Researcher: The target is a glutaredoxin from Ascomycota: MTMLPICLLSTEVKAAIDKAVASAPVVLFMKGTPETPQCGFSRASIQILGLQGVDPKKFTAFNVLEDPELRQGIKEYSDWPTIPQLYVEKEFIGGCDILMSMHQNGELAKLLAEKGVLVTGEPETEK

The starting antibody Fv, numbered sequentially along each chain, is: VH: QVQLVQSGAEVKKPGSSVKVSCKASGGTFRKALIGWVRQAPGQGLEWMGVIFPLLGVIDYPQRFQGRVTITADESTATAYMELRSLRSDDTAVYYCARRLYRGGRYVGYGYWGQGTLVTVSS VL: DIQMTQSPSSLSASVGDRVTITCRASDMILRDLNWYQHKPGEAPKLLIYSASNLHTGVPSRFSGSGSGTDFTLTINNLQPEDFATYYCQQDELDEVSFGGGTKVEIK

Structure prediction before any mutation:
């Protein structure tokens, strides 16, 4: 046997994930929804993003429990074995433990601010 | 040197509950990703859930949802697993285990408690 | 919900033998597959993590390979202390499944 199957995304699944990570500046693949997270790691990640002040207009979440091909494919796409997974401007940032570490040391706040995805402190006014 | 020391064996009646403790030493308890695993006589290993104090994570597999409660007390570095509405097929050795952290990720269960035999009989 | 199919369920071997145990996942799990050794009266012991990484203190006669869905534990030069039950385990941290186990018995 000179060739073994390799664990590669199908072209169709990769294209769908490319579209998903491009759908918003901040994208989270999670178990459940932001309103109803279905695991503790997904819940923690949503809470971290909320504490950071991510603009809801610049954020999209994908529930991998609704799509087994997505759940399987996103792991190969990032070469990261667990859910949740955070993407910022199409770049894989990390899972929940990386997000917590970056939250605590200030690097997540710096990244999100540099990317312009935080809710501003000033409401739009004509004053 | 991480060590996990569990509470002693228990004999319980059907319908009651059991709470097994797991005292951790060595390492930082908040960063311990602790799971619970049991083995009934003649059976394989069965995962019962996880607690991760740092992130406030507690999760259970569907088959134990509603019957198991996993908690932790950071002041005593102790995790607990409580199994309710006991049945005879809950007779098993119950283990706590802590994950290794390698290459920037949590990986397999590298540290195990000694096990706690729980016997459920009428 | 990922099912782990482990084979064989038991095998007989002699000291010095090479034995191979396989584990198949129902879904793609990349390399997050661990192997444990379990002897009666003792807690399980981690042998291999992330498919192929030997845990500290585990003899080099143990090795793991595979990725995706098909994984193998190999024991070279089987020793008297290696007669035990071996489990694979897929690992998503909050969703963990063990294989059914492979009992390695003395021939």
């Amino acid at each position: 046997m000179t060739m073994l199957p390799i664990c590669l995304l199908s072209t169709e699944v990769k294209a769908a994930i490319d579209k998903a990570v491009a759908s918003a500046p901040v994208v989270l693949f999670m178990k459940g929804t932001p309103e109803t997270p279905q695991c503790g790691f997904s819940r923690a990640s949503i809470q971290i993003l909320g504490l950071q002040g991510v603009d809801p207009k610049k954020f999209t979440a994908f529930n991998v429990l609704e799509d087994p091909e997505l759940r399987q494919g996103i792991k190969e796409y990032s070469d990261w074995p667990t859910i949740p997974q955070l993407y910022v401007e199409k770049e894989f940032i990390g899972g929940c433990d990386i997000l917590m570490s970056m939250h605590q040391n200030g690097e997540l706040a710096k990244l999100l601010a540099e990317k312009g995805v935080l809710v501003t402190g000033e409401p739009e006014t004509e004053k | 040197q991480v060590q996990l020391v569990q509470s002693g064996a228990e004999v319980k009646k059907p319908g009651s509950s059991v709470k097994v403790s797991c005292k951790a030493s060595g390492g930082t308890f908040r960063k311990a990703l602790i799971g619970w695993v049991r083995q009934a006589p003649g059976q394989g290993l069965e995962w019962m859930g996880v607690i991760f104090p740092l992130l406030g994570v507690i999760d259970y597999p569907q088959r134990f949802q509603g019957r198991v409660t996993i908690t932790a007390d950071e002041s005593t570095a102790t995790a607990y697993m409580e199994l309710r509405s006991l049945r005879s097929d809950d007779t098993a050795v119950y283990y706590c285990a802590r994950r290794l952290y390698r290459g920037g990720r949590y990986v397999g269960y590298g540290y195990w408690g000694q096990g706690t035999l729980v016997t459920v009989s009428s | 919900d990922i099912q782990m199919t482990q084979s064989p369920s038991s095998l007989s071997a002699s000291v010095g033998d090479r034995v191979t145990i396989t584990c198949r996942a129902s879904d793609m799990i990349l390399r997050d597959l661990n192997w444990y050794q379990h002897k009666p009266g003792e807690a399980p012991k981690l042998l291999i993590y992330s498919a192929s990484n030997l845990h500290t203190g585990v003899p080099s006669r143990f090795s793991g390979s595979g990725s995706g869905t098909d994984f193998t534990l190999t024991i070279n030069n089987l020793q008297p202390e290696d007669f035990a039950t071996y489990y694979c385990q897929q690992d998503e941290l909050d969703e963990v499944s063990f294989g059914g186990g492979t009992k390695v018995e003395i021939k």

Modeller: All structures and effects on binding here are computational predictions, not measurements.

Researcher: VH Arg105 in CDR-H3 rests against target Trp80 and Pro81. VL Asp94 in CDR-L3 forms a salt bridge with target Lys31 and touches Cys39 and Phe41. Say whether VH Arg105Ser + VL Asp94Ala raises predicted binding.

Modeller: It doesn't; it lowers it sharply, leaving no reliable pose. Lost packing, lost charge pairing or both could be responsible. The starting design remains the reference.

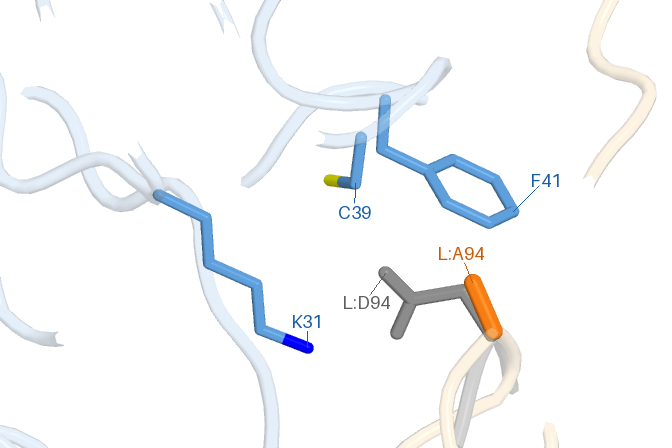
VL Asp94Ala beside target Lys31, Cys39 and Phe41, with the old side chain gray, the new one orange and target residues blue. The close-ups each come from a single predicted structure, whose polar contacts are dashed; some don't hold up in repeat predictions, and the text doesn't count them.

Researcher: In CDR-H2, VH Leu55 touches target Phe41, Cys96 and Met100, while VH Val57 touches Gly40 and Phe41. Would you expect VH Leu55Tyr + Val57Met to loosen the hold?

Modeller: Yes, the predicted hold loosens greatly, with no convincing placement. This largely nonpolar patch may resist tyrosine's hydroxyl or methionine's length. Both mutations are dropped.

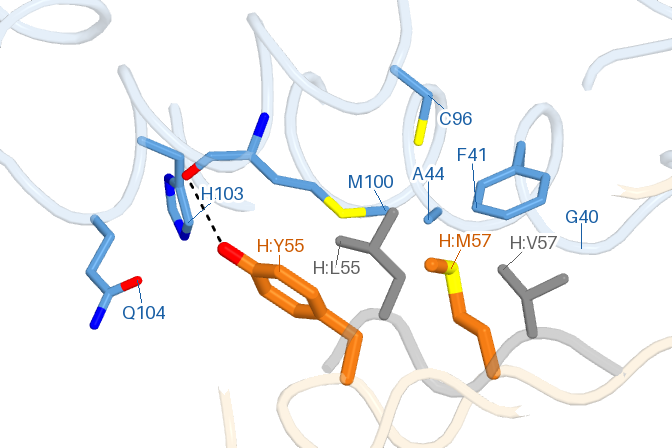
VH Leu55Tyr + Val57Met near target Gly40, Phe41, Cys96 and Met100.

Researcher: Characterise the effect of VH Leu55Asn alone, at that same contact with target Phe41, Cys96 and Met100.

Modeller: Strongly unfavourable: predicted binding suffers and the pose becomes uncertain. Asparagine is near leucine's size but polar, which suggests the site needs hydrophobic character. Leucine stays.

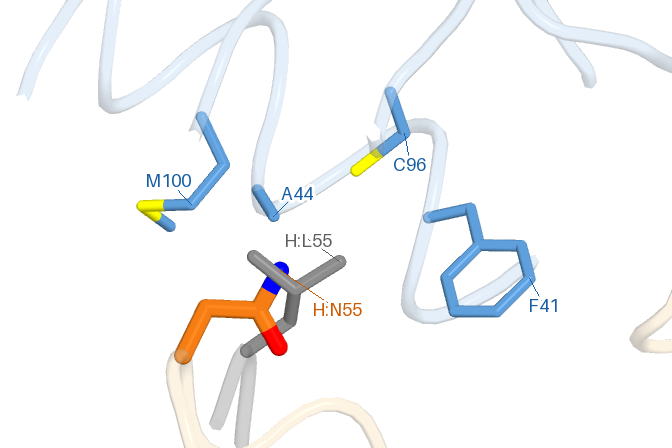
VH Leu55Asn near target Phe41, Cys96 and Met100.

Researcher: VH Tyr106 in CDR-H3 only grazes target Asp97. Does the VH Tyr106Phe variant hold on more tightly?

Modeller: Seemingly yes, by prediction. VH Phe106 lies against target Asp97 and hydrogen-bonds to it through its own backbone, although VH Arg105 loses target Pro81. Removing the hydroxyl may let the loop settle closer. This becomes the reference.

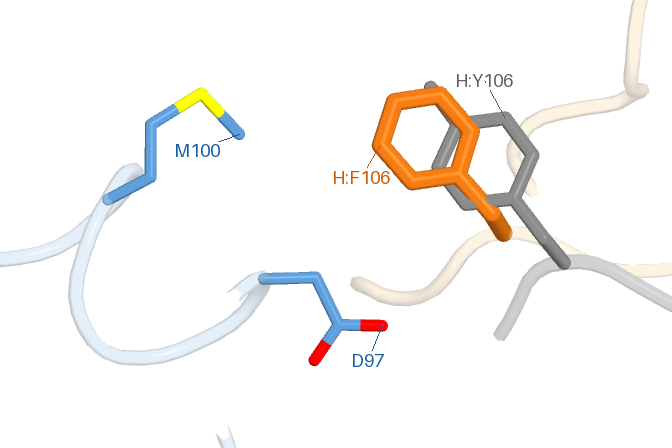
VH Tyr106Phe beside target Asp97 and Met100.

Researcher: VL Ile29 in CDR-L1 brushes target Pro81, and VL Glu92 in CDR-L3 forms salt bridges with target Lys31, Arg71 and Lys75. Say whether VL Ile29Val + Glu92Arg raises predicted binding.

Modeller: It doesn't; it falls steeply, and no dependable pose emerges. Placing arginine among positive charges probably causes repulsion, though the valine could contribute. Neither is kept.

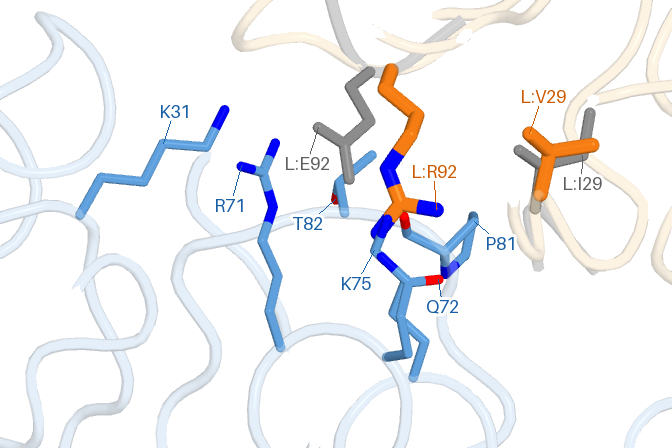
VL Ile29Val + Glu92Arg overlaid on the reference pose, near target Lys31, Arg71, Lys75 and Pro81.

Researcher: Next to those VL Glu92 salt bridges, VL Leu93 touches target Phe41. Would you expect VL Glu92Met + Leu93Phe to loosen the hold?

Modeller: Yes, it is predicted to loosen. VL Met92 lies against target Lys75, Pro81 and Thr82, and VL Phe93 against Phe41 and Thr82. This packing apparently cannot replace the salt bridges, though the mutations' effects aren't separable. The reference stands.

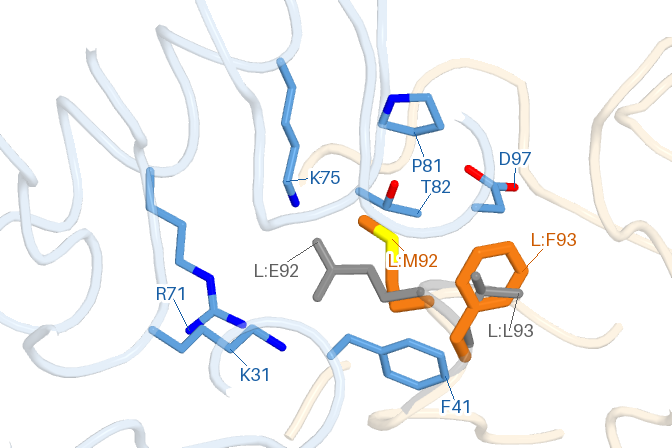
VL Glu92Met + Leu93Phe near target Lys31, Phe41, Arg71, Lys75 and Thr82.

Researcher: VH Arg105 now touches target Trp80, and VL Asp94 still meets target Lys31, Cys39 and Phe41. Characterise the effect of VH Arg105Gly + VL Asp94Gly.

Modeller: Very unfavourable in the prediction, with no credible pose. Glycine removes both side chains and may make the loops floppier. At least one of these residues seems important, and both stay.

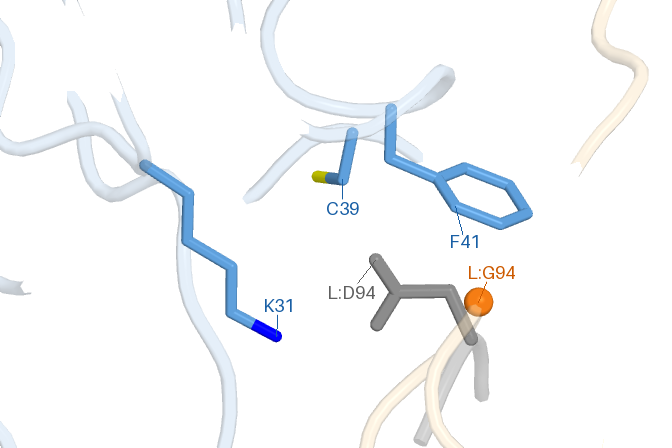
VL Asp94Gly beside target Lys31, Cys39 and Phe41.

Researcher: VH Gly104 in CDR-H3 skims target Asp97 and Ile98. Does the VH Gly104Phe variant hold on more tightly?

Modeller: Seemingly not; its predicted grip stays similar. The phenylalanine only brushes target Asp97, Ile98 and Ser101, so it probably buries little surface. VH Arg105 regains target Pro81 and VL Met28 meets target Gln72, without evident benefit. Glycine is retained.

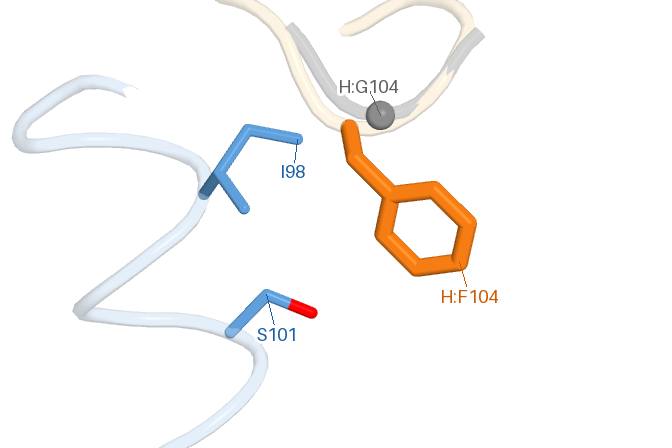
VH Gly104Phe near target Ile98 and Ser101.

Researcher: In CDR-H2, VH Gly56 has no lasting target contact, while VH Val57 rests on target Gly40 and Phe41. Say whether VH Gly56Asp + Val57Ile raises predicted binding.

Modeller: It does. VH Ile57 additionally reaches target Ala44, and the backbones of VH Asp56 and Leu55 hydrogen-bond to target Arg43. Fuller packing and an acid near that arginine could both help. The pair enters the reference.

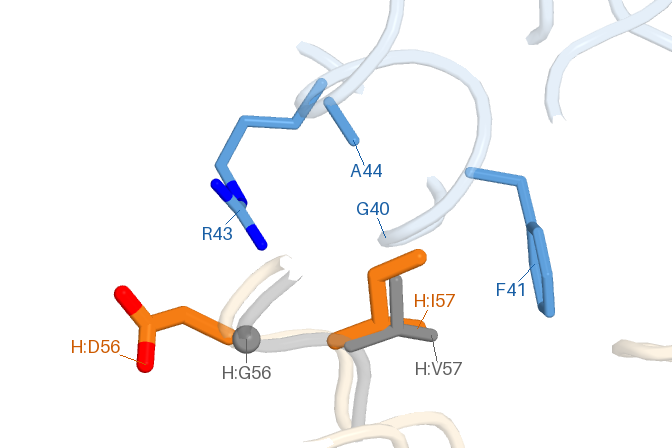
VH Gly56Asp + Val57Ile beside target Gly40, Phe41, Arg43 and Ala44.

Researcher: Given that backbone bond from VH Asp56 to target Arg43, would you expect VH Asp56Glu to loosen the hold?

Modeller: No, the predicted hold is about unchanged. The bond persists and the charge is conserved, so the extra length seems to matter little. Aspartate stays.

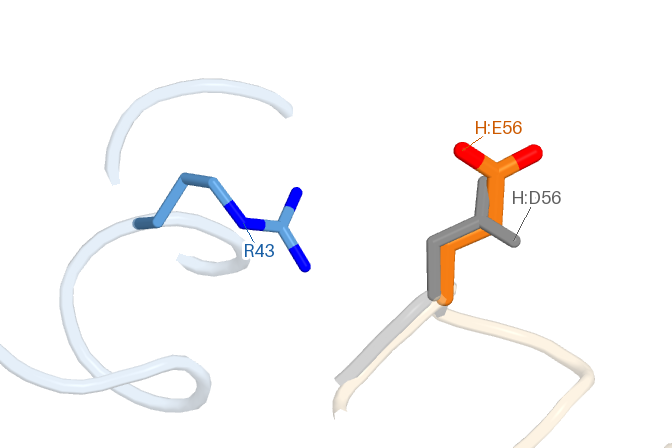
VH Asp56Glu beside target Arg43.

Researcher: VL Asp94 pairs with target Lys31 and touches Cys39 and Phe41. Its neighbour VL Glu95 pairs with target Lys31 and Arg71. Characterise the effect of VL Asp94Asn + Glu95Ala.

Modeller: Highly unfavourable: predicted binding drops and no trustworthy pose remains. Asparagine roughly preserves aspartate's shape, so lost negative charge is a plausible cause, though neither position can be singled out. Both acids remain.

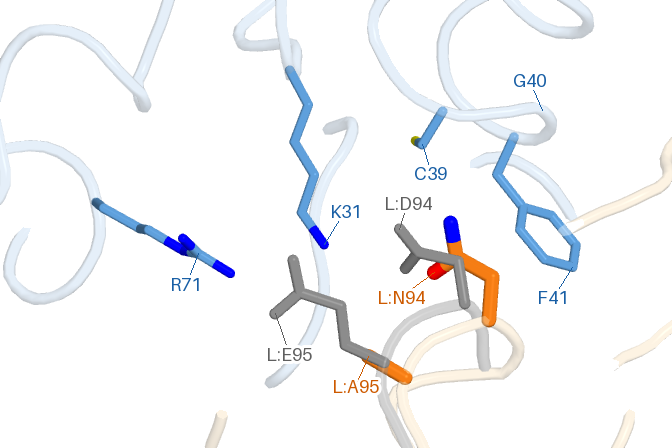
VL Asp94Asn + Glu95Ala near target Lys31, Cys39, Phe41 and Arg71.

Researcher: VH Leu55 now touches target Ala44 and Met100, with its backbone bonded to Arg43. VL Asp32 in CDR-L1 touches target Pro81. Does the VH Leu55Phe + VL Asp32Asn variant hold on more tightly?

Modeller: Seemingly yes, in the model. VH Phe55 keeps the backbone bond and lies against target Ile48, Met100 and His103, while VH Leu54 loses target Met100. VL Asn32 still touches target Pro81. A larger ring without tyrosine's hydroxyl may suit this helical surface, but the tyrosine came with a different partner and background, and the VL change could also contribute. Both join the reference.

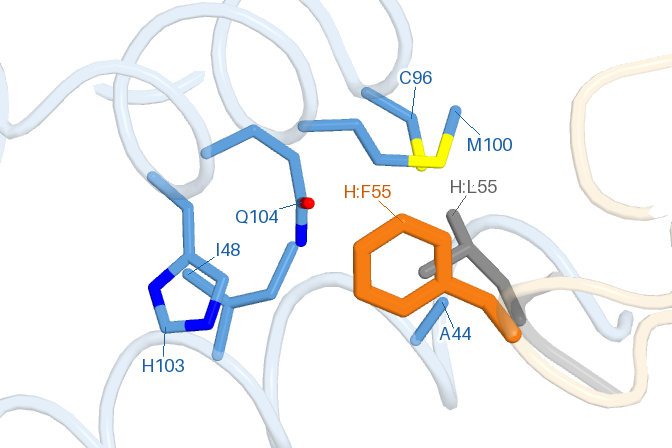
VH Leu55Phe near target Ala44, Ile48, Met100 and His103.

Researcher: VH Phe52 in CDR-H2 currently rests against target Met100. Say whether VH Phe52Val raises predicted binding.

Modeller: It does. VH Val52 touches target Phe41 instead, VH Leu54 gains target Met100 and Gln104, and VH Phe55 reaches target Leu51. The smaller side chain probably gives its neighbours room to seat themselves. This is the new reference.

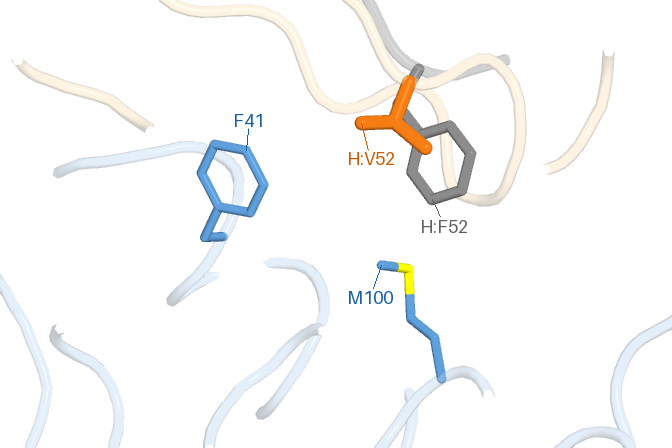
VH Phe52Val beside target Phe41 and Met100.

Researcher: VH Ile58 in CDR-H2 makes only glancing contact with target Gly40. Would you expect VH Ile58Leu to loosen the hold?

Modeller: No, the computed hold is much the same. Leucine is equally peripheral, so the altered branching probably has little to act on. Isoleucine stays.

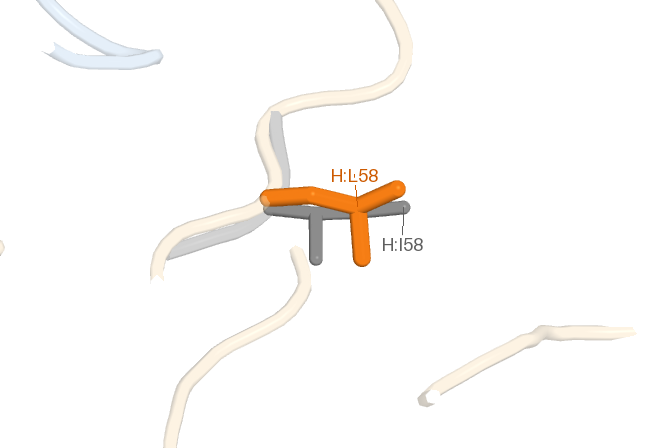
VH Ile58Leu, with no target residue close enough to be drawn.

Researcher: VH Leu54 in CDR-H2 lies against target Met100 and Gln104. Characterise the effect of VH Leu54Ile.

Modeller: Neutral: predicted binding is essentially unaltered. VH Ile54 keeps only target Gln104, VH Phe55 loses target Leu51, and VL Asp27 picks up target Gln72. These shifts may offset one another. Leucine is kept.

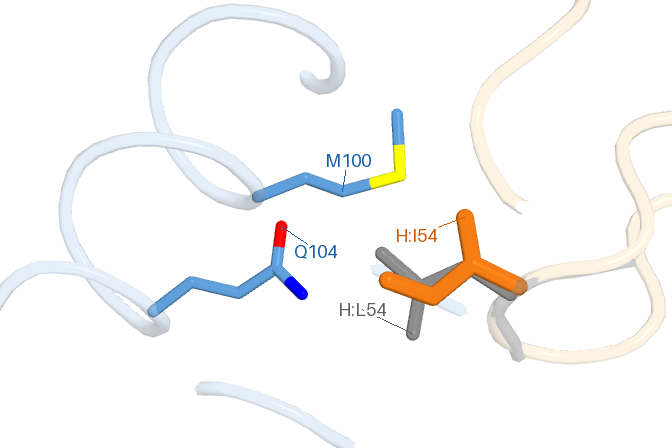
VH Leu54Ile beside target Met100 and Gln104.

Researcher: Which candidate is best overall?

Modeller: The one carrying VH Phe52Val + Leu55Phe + Gly56Asp + Val57Ile + Tyr106Phe and VL Asp32Asn. It is predicted to bind far better than the start, with a confidently modelled interface: VH: QVQLVQSGAEVKKPGSSVKVSCKASGGTFRKALIGWVRQAPGQGLEWMGVIVPLFDIIDYPQRFQGRVTITADESTATAYMELRSLRSDDTAVYYCARRLYRGGRFVGYGYWGQGTLVTVSS VL: DIQMTQSPSSLSASVGDRVTITCRASDMILRNLNWYQHKPGEAPKLLIYSASNLHTGVPSRFSGSGSGTDFTLTINNLQPEDFATYYCQQDELDEVSFGGGTKVEIK

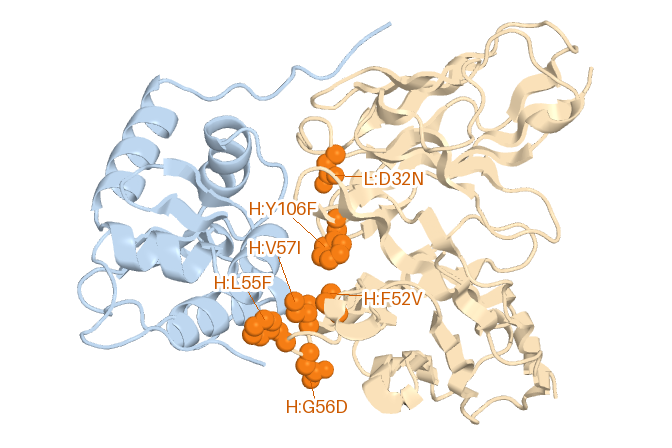
The whole final complex, with the target pale blue, the binder pale orange and side chains that differ from the start as orange spheres.

Researcher: What does this target want from a binder?

Modeller: The predictions favour acids at VL 92, 94 and 95, facing the basic cluster of target Lys31, Arg71 and Lys75. They also favour fitted hydrophobic residues in CDR-H2: a small valine at VH 52 and isoleucine at VH 57 against target Phe41, leucine or isoleucine at VH 54, and phenylalanine at VH 55 against target Ile48, Leu51 and Met100.

Either acid suits VH 56, whose backbone bonds to target Arg43. In CDR-H3, phenylalanine is preferred at VH 106 against target Asp97, and arginine is worth retaining at VH 105 beside target Trp80, though it only ever changes alongside VL Asp94.

The predictions argue against a polar side chain at VH 55, a bulky ring at VH 52 in this setting, and neutralising or reversing the CDR-L3 charges, although that last evidence comes entirely from paired mutations.